Tuning a nanobody against a MepB domain protein

Picture a patch of protein where strands present aromatic and aliphatic side chains, and the surrounding loops carry a mixture of charges. This is the surface our binder covers on its target, a MepB domain containing protein from Bacteroidota. Every structure and binding effect you will meet comes from computation, with nothing measured.

Here is the target: METSTIWSANTIHKDLLEAKEQLYDTCNLDCTQPIAEAESADYGAYTFKINKQAVVYRVAKITPTKVGQFVTLWKRSEKGPIAPFEITDDIDLFIVSTRNDSHFGQFIFPKSVLHQKGILSDDKKEGKRAIRVYPPWDNTTSKQAQKTQQWQLDYFVTIPSDKPADLDLIKKLIP

And here is the starting binder, a nanobody of 113 residues: EVQLVESGGGVVQPGGSLRLSCVASRIDFEESFMAWYRQTPGNQRDWLATILNDGTLYYADSVKGRFTVSRDNAKNTVYLQMNSLRPEDTALYYCRDDNLQYWGQGTLVTVSS

Co-folded model of the target and the binder:
Amino acid sequence: METSTIWSANTIHKDLLEAKEQLYDTCNLDCTQPIAEAESADYGAYTFKINKQAVVYRVAKITPTKVGQFVTLWKRSEKGPIAPFEITDDIDLFIVSTRNDSHFGQFIFPKSVLHQKGILSDDKKEGKRAIRVYPPWDNTTSKQAQKTQQWQLDYFVTIPSDKPADLDLIKKLIP
Amino acid sequence: EVQLVESGGGVVQPGGSLRLSCVASRIDFEESFMAWYRQTPGNQRDWLATILNDGTLYYADSVKGRFTVSRDNAKNTVYLQMNSLRPEDTALYYCRDDNLQYWGQGTLVTVSS
């Protein structure tokens, strides 16, 4: 299997480069060149494909007063300035990188999961323009944050990955 | 529960100005996406302006150049400065937290000679 797309590294966020080198390439995933989204650049925003699946990529931020990490997740709308992503958008996966001083990893969310959780819009309900993610190193204390962290961690991979369960998860999410 | 309270509406002559305020409580205001809408009788609410958590601004074409949105995170308040008001600006004005999808109760602006 030859999947060796070399990215033009000078313009790509370091967290995405690290994920390619230590996760995507080691799992032999076929990644296209990322295309930057200028209006969300503060959140490391890119689109690309992994194994022909369309990906929206973001980097979450630590904020000073709350546990978890904040990330914007919106697109431009013809009828307004910003809108939630929609279940009908041509996007298969939403990937959110998280980092603190000693930890790094990614959430790999299928569109169906984000739709089930009310984050993607459909014809009946408006989704969200930003979310908070809770990697395993964030100690949640509220019931709402704990419930959110619990389901989010089903889609989380530590980078570099050193567990067989992470590889099984990657195969399931990115066939 | 989230509460958004608009104020500053009133009666003004054409060409006049008003400043609306919306005070938010029980939300993480610094991370909020705040927006202003208006509604005339018999119509849907029209989007006017949005201010993102980082201060990025968007305006509807109908108000661009006349309306200015701003925020004061220390006061949990978003403002709408309305200048060069016209009779067609008469409406009930609402603020909204666009991510949490909560609406205020509205403040009435009447522009008439």

Numbering runs sequentially along each chain, without an antibody scheme. Substitutions are always in the binder, and each step builds on the best design so far, which I call the parent sequence.

We begin with R96V and D98E in CDR3. R96 forms a salt bridge with target E126, while D98 rests against target R129 and makes a backbone hydrogen bond to it. The pair leaves the binder's predicted hold looser than the parent's. E98 keeps the backbone bond, but V96 finds no lasting partner, and binder N99 loses contacts. The missing salt bridge is a plausible cause.

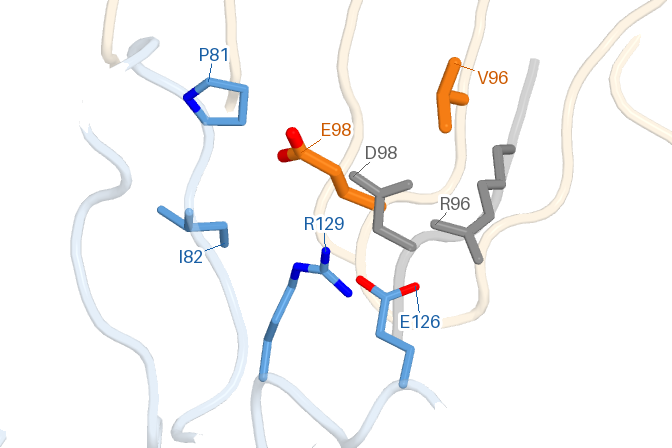
R96V and D98E, with old side chains in gray and new ones in orange, near target P81, I82, E126 and R129 in blue. In every panel, a dashed line is a polar contact in that particular model; the text goes by what most predictions agree on, which may be fewer bonds.

Next come F33W and Y58F. F33, in CDR1, lies against target F70, I82, R129 and A130, and Y58, in CDR2, against target R76, P81 and I82. Given both, the variant is expected to fall far short of the parent sequence in binding. No reliable pose emerges, so crowding by the larger tryptophan is only a guess.

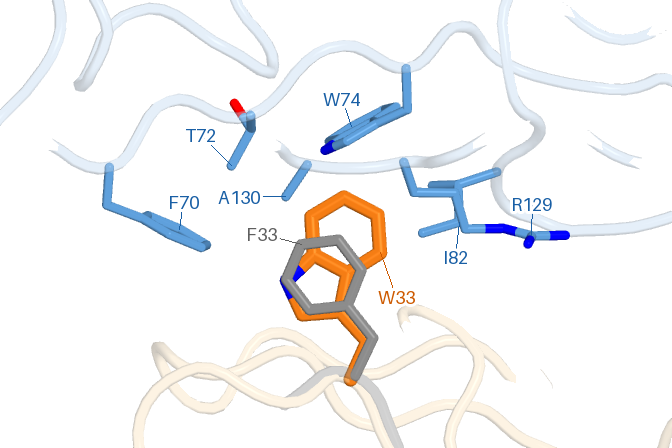
F33W, laid onto the earlier design's pose, among target F70, W74, I82 and R129.

Now pair Y58F with E31Y. In CDR1, E31 hydrogen bonds to target T63, touches T63 and F70, and forms a salt bridge with R132. With the parent sequence as baseline, this pair raises predicted affinity, and we carry both forward. Y31 lies against target T63 and F70, F58 retains target R76 and I82, and binder D28 takes over the bridge to R132. A ring may suit the surface by F70, though neither substitution is tested alone.

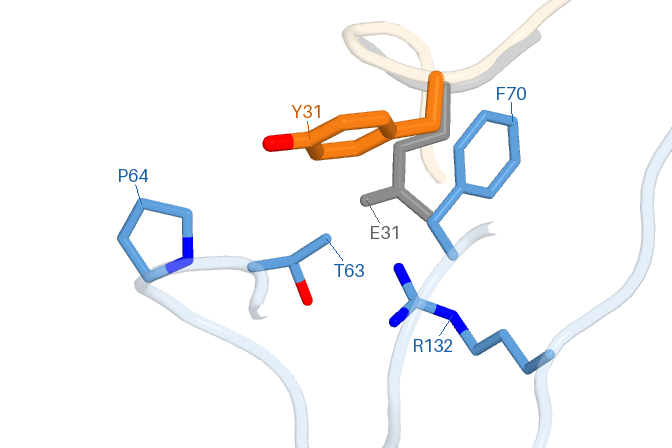
E31Y beside target T63, P64, F70 and R132.

Let's talk about D28Y and N99S. D28, in CDR1, touches target K66 as well as R132, and N99, in CDR3, hydrogen bonds along target K128, R129 and A130. The pair badly hurts modelled binding. Neither replacement holds a steady contact, and the binder shifts, probably because polar anchors in both loops go at once.

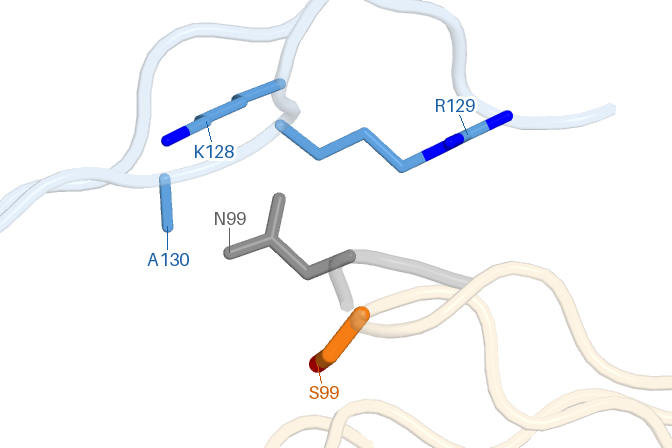
N99S beside target K128, R129 and A130.

T50Y enlarges a CDR2 residue that only grazes target P81. For this variant, the prediction is a loss in affinity. Yet the tyrosine reaches target P81 and I82 and hydrogen bonds to R129, while binder Q101 loses its packing against target E126. These contacts don't readily explain the result.

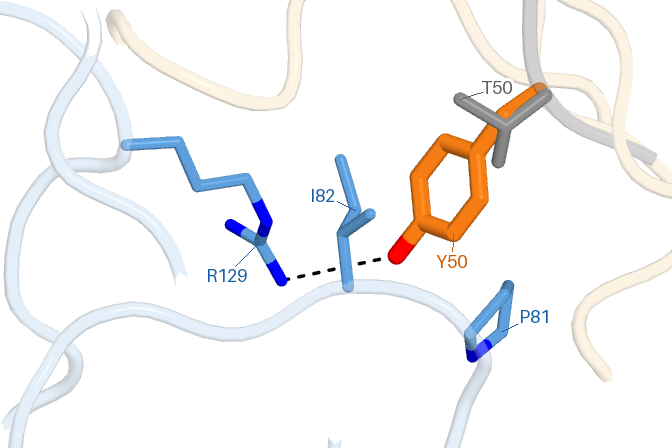
T50Y with target P81, I82 and R129.

Take Y31M and L52N, where Y31 covers target T63 and F70, and L52, in CDR2, leans on target W74. With these introduced, computed affinity falls sharply. M31 keeps the same partners, but N52 merely brushes target W74 and I82. I suspect a polar amide is a poor substitute for leucine against a tryptophan ring.

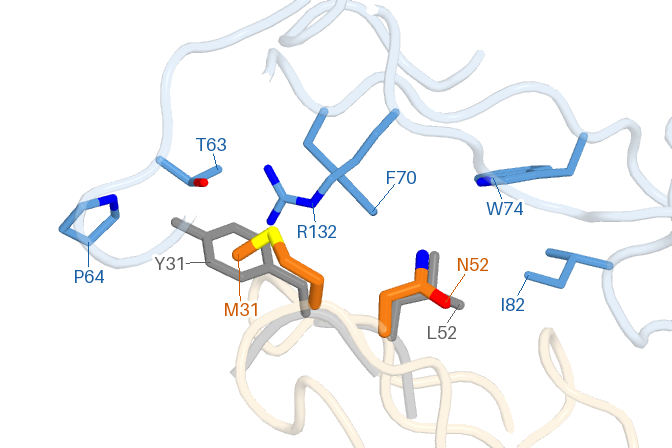
Y31M and L52N near target T63, F70, W74 and I82.

D28Y with R96E changes the residues that form salt bridges to target R132 and E126, respectively. This leaves the predicted hold far looser than the parent's. There is no trustworthy pose to inspect, but both original charge pairs are removed, and E96 could repel target E126.

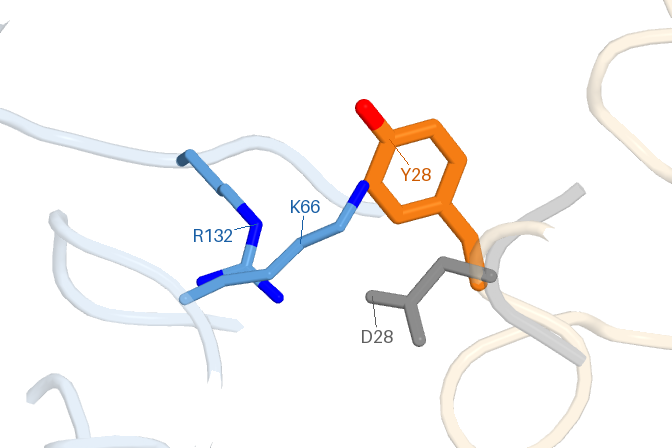
D28Y, laid onto the earlier design's pose, near target K66 and R132.

D98L replaces the aspartate resting on target R129. Given this substitution, the variant is expected to bind about as well as the parent sequence, which we keep. Leucine preserves the packing and backbone hydrogen bond to R129, and also reaches target I82. The negative charge here seems dispensable.

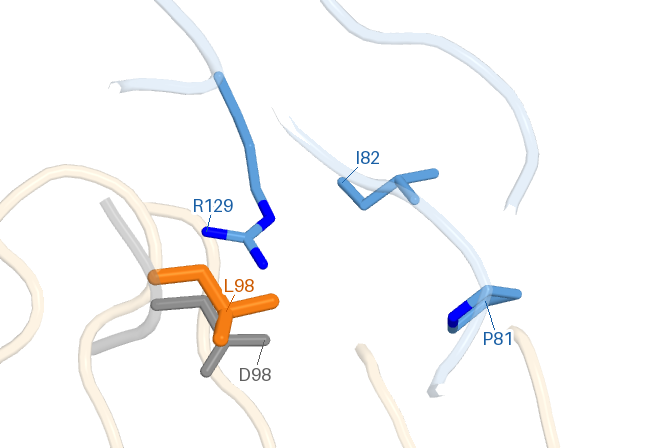
D98L with target P81, I82 and R129.

Y31F removes the hydroxyl from the ring on target T63 and F70, and its companion R96L replaces the partner of target E126. Relative to the parent sequence, they lower predicted affinity. F31 packs as before, but L96 makes no stable contact, and binder Q101 loses its hydrogen bonds to the target backbone. A new salt bridge from binder D98 to target R129 apparently cannot compensate.

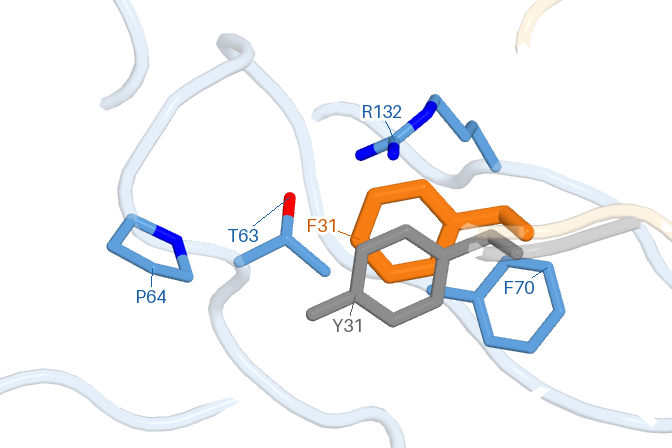
Y31F beside target T63, P64, F70 and R132.

Let's turn to Y31R and F33Y. Y31 sits on target T63 and F70, and F33 in this parent meets target W74, I82, R129 and A130. Together the substitutions greatly weaken modelled binding. Both new residues still pack, and R31 hydrogen bonds to target T65, but it also brings positive charge close to target R132. That repulsion may be responsible, as may the added hydroxyl at position 33.

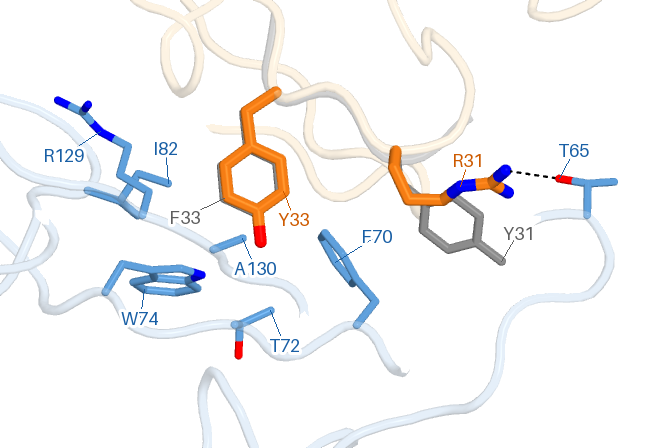
Y31R and F33Y among target T65, F70, W74, I82 and R129.

Y31K and N99K put lysines in place of the ring on target F70 and the amide bonded to the target backbone at R129 and A130. The prediction for this variant is a large loss in affinity. Its pose is uncertain, though both lysines would plausibly face an already positive stretch of the target.

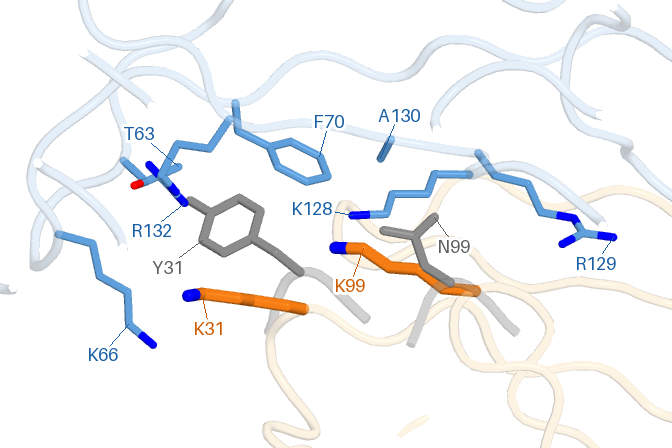
Y31K and N99K near target K66, F70, K128, R129 and R132.

R96T changes only the arginine, which pairs with target E126 despite lying near the like charge of target R129. With threonine introduced, computed affinity drops steeply. T96 has no steady partner, and binder Y31, D98 and N99 all lose contacts. This suggests that the salt bridge helps seat the wider interface, consistent with every other replacement here.

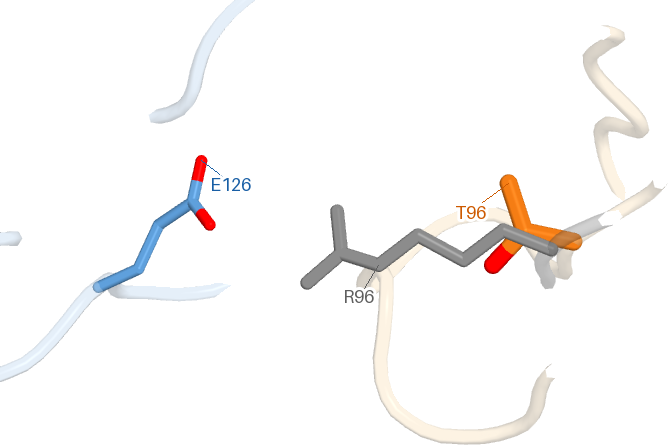
R96T beside target E126.

D28E lengthens the acid that touches target K66 and pairs with R132. It leaves the predicted hold looser than the parent's. Yet E28 forms salt bridges with both and hydrogen bonds to target T65. The contacts don't account for the loss, although a more flexible side chain may cost more to hold still.

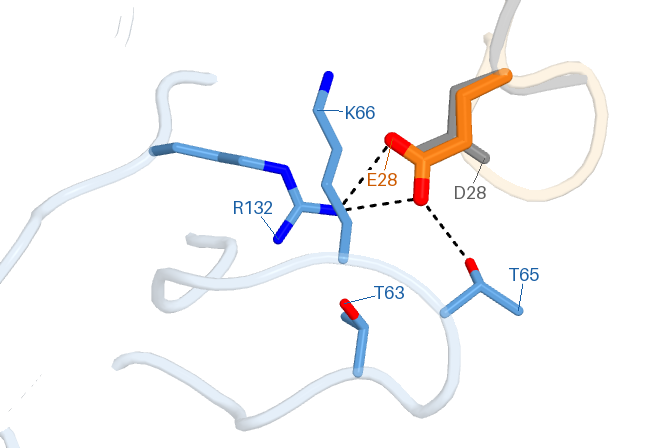
D28E among target T63, T65, K66 and R132.

Q101H alters a CDR3 residue that rests on target E126 and hydrogen bonds to the backbone of E126 and G127. Given histidine, the variant is expected to surpass the parent sequence in binding, and it becomes the new parent. H101 keeps the packing and the bond to G127, but not the bond to E126. No added contact explains the gain; perhaps the stiffer ring fits this loop well.

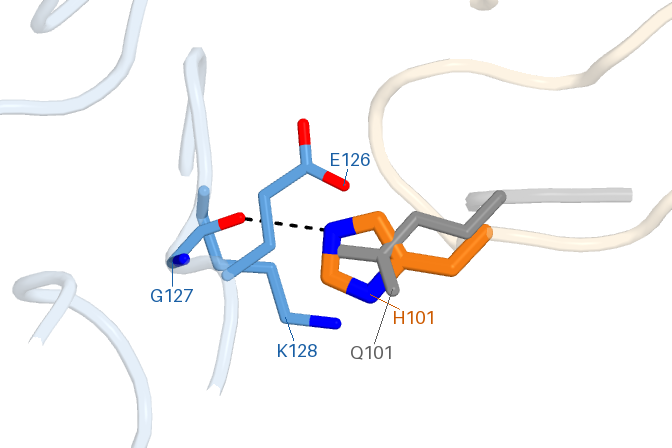
Q101H beside target E126, G127 and K128.

Now consider F33L and D54M. F33 currently contacts target F70, W74, I82, R129 and A130, while D54, in CDR2, sits near another acid, target D42. Against the parent baseline, the pair raises predicted affinity, and both go forward. L33 retains only target R129, whereas M54 settles against target D42 and Y43. Binder T50, N53 and F58 gain contacts with target I82, Y43 and E39, respectively. Relieving repulsion may let CDR2 settle in, and the smaller leucine may make room, but we cannot separate the effects.

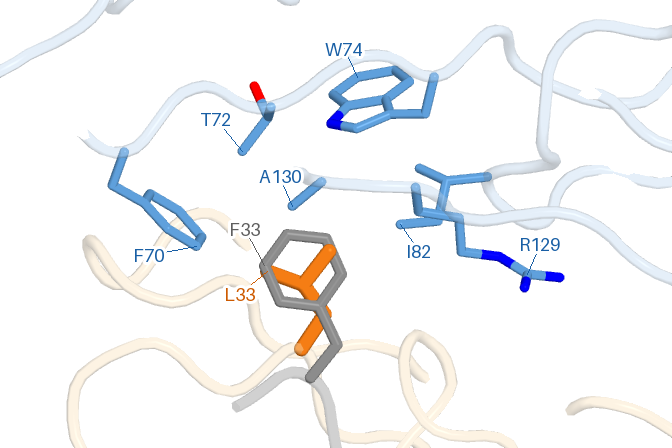
F33L among target F70, W74, I82, R129 and A130.

Let's look at N99G, which removes the side chain nestled along target K128, R129 and A130. It severely hurts predicted binding. Glycine still makes backbone hydrogen bonds with R129 and A130, but its packing is gone, and binder L33 and T50 lose their contacts too. Asparagine probably supplies a combination of shape and bonding that the tested alternatives lack.

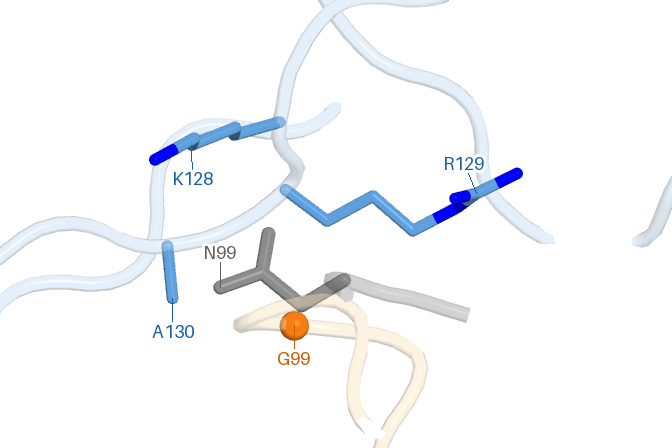
N99G beside target K128, R129 and A130.

F58S replaces a ring that now spans target E39, W74, R76 and I82. For this variant, the computed result is a loss in affinity. Serine hydrogen bonds to R76 but gives up the packing, and binder N53 and M54 lose contacts nearby. The broad ring likely supports this part of CDR2.

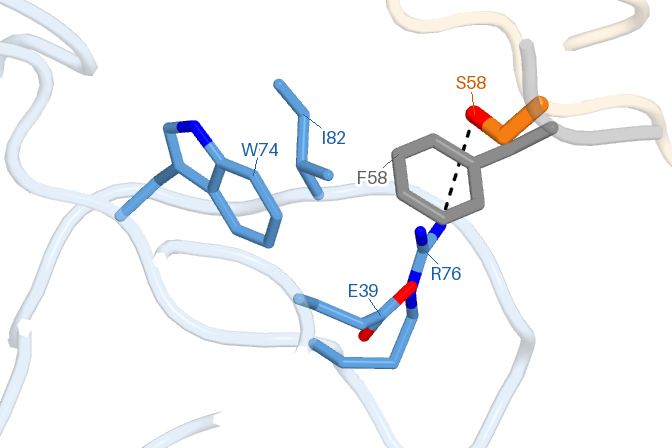
F58S among target E39, W74, R76 and I82.

The best design therefore carries E31Y, F33L, D54M, Y58F and Q101H. It is predicted to bind far better than the starting nanobody, with a confidently modelled interface.

Here is its sequence: EVQLVESGGGVVQPGGSLRLSCVASRIDFEYSLMAWYRQTPGNQRDWLATILNMGTLFYADSVKGRFTVSRDNAKNTVYLQMNSLRPEDTALYYCRDDNLHYWGQGTLVTVSS

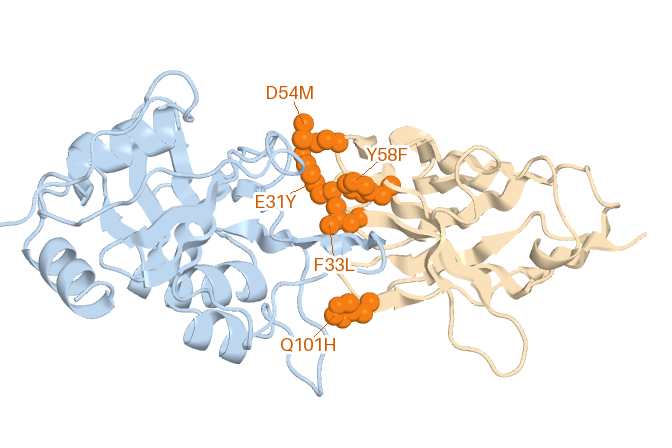
The final complex, with the target in pale blue, the binder in pale orange and side chains that differ from the start as orange spheres.

So what does this target want? In CDR3, the predictions favor arginine at 96 to pair with target E126, asparagine at 99 to fit along target K128 to A130, and histidine at 101 against target E126 and G127. Each is supported by a single substitution, and position 98 accepts either aspartate or leucine. In CDR1, they favor the short acid D28 between target K66 and R132 and, on evidence from paired changes, tyrosine at 31 and leucine at 33. In CDR2, they favor a ring at 58 over target R76 and I82 and, less certainly, leucine at 52 on target W74 and neutral methionine at 54 beside target D42.

The same predictions argue against giving up binder R96 or N99, lengthening D28, shrinking F58 to serine or putting tyrosine at 50. More tentatively, they disfavor larger rings at 33 and positive charge at 31, where the target already presents R132.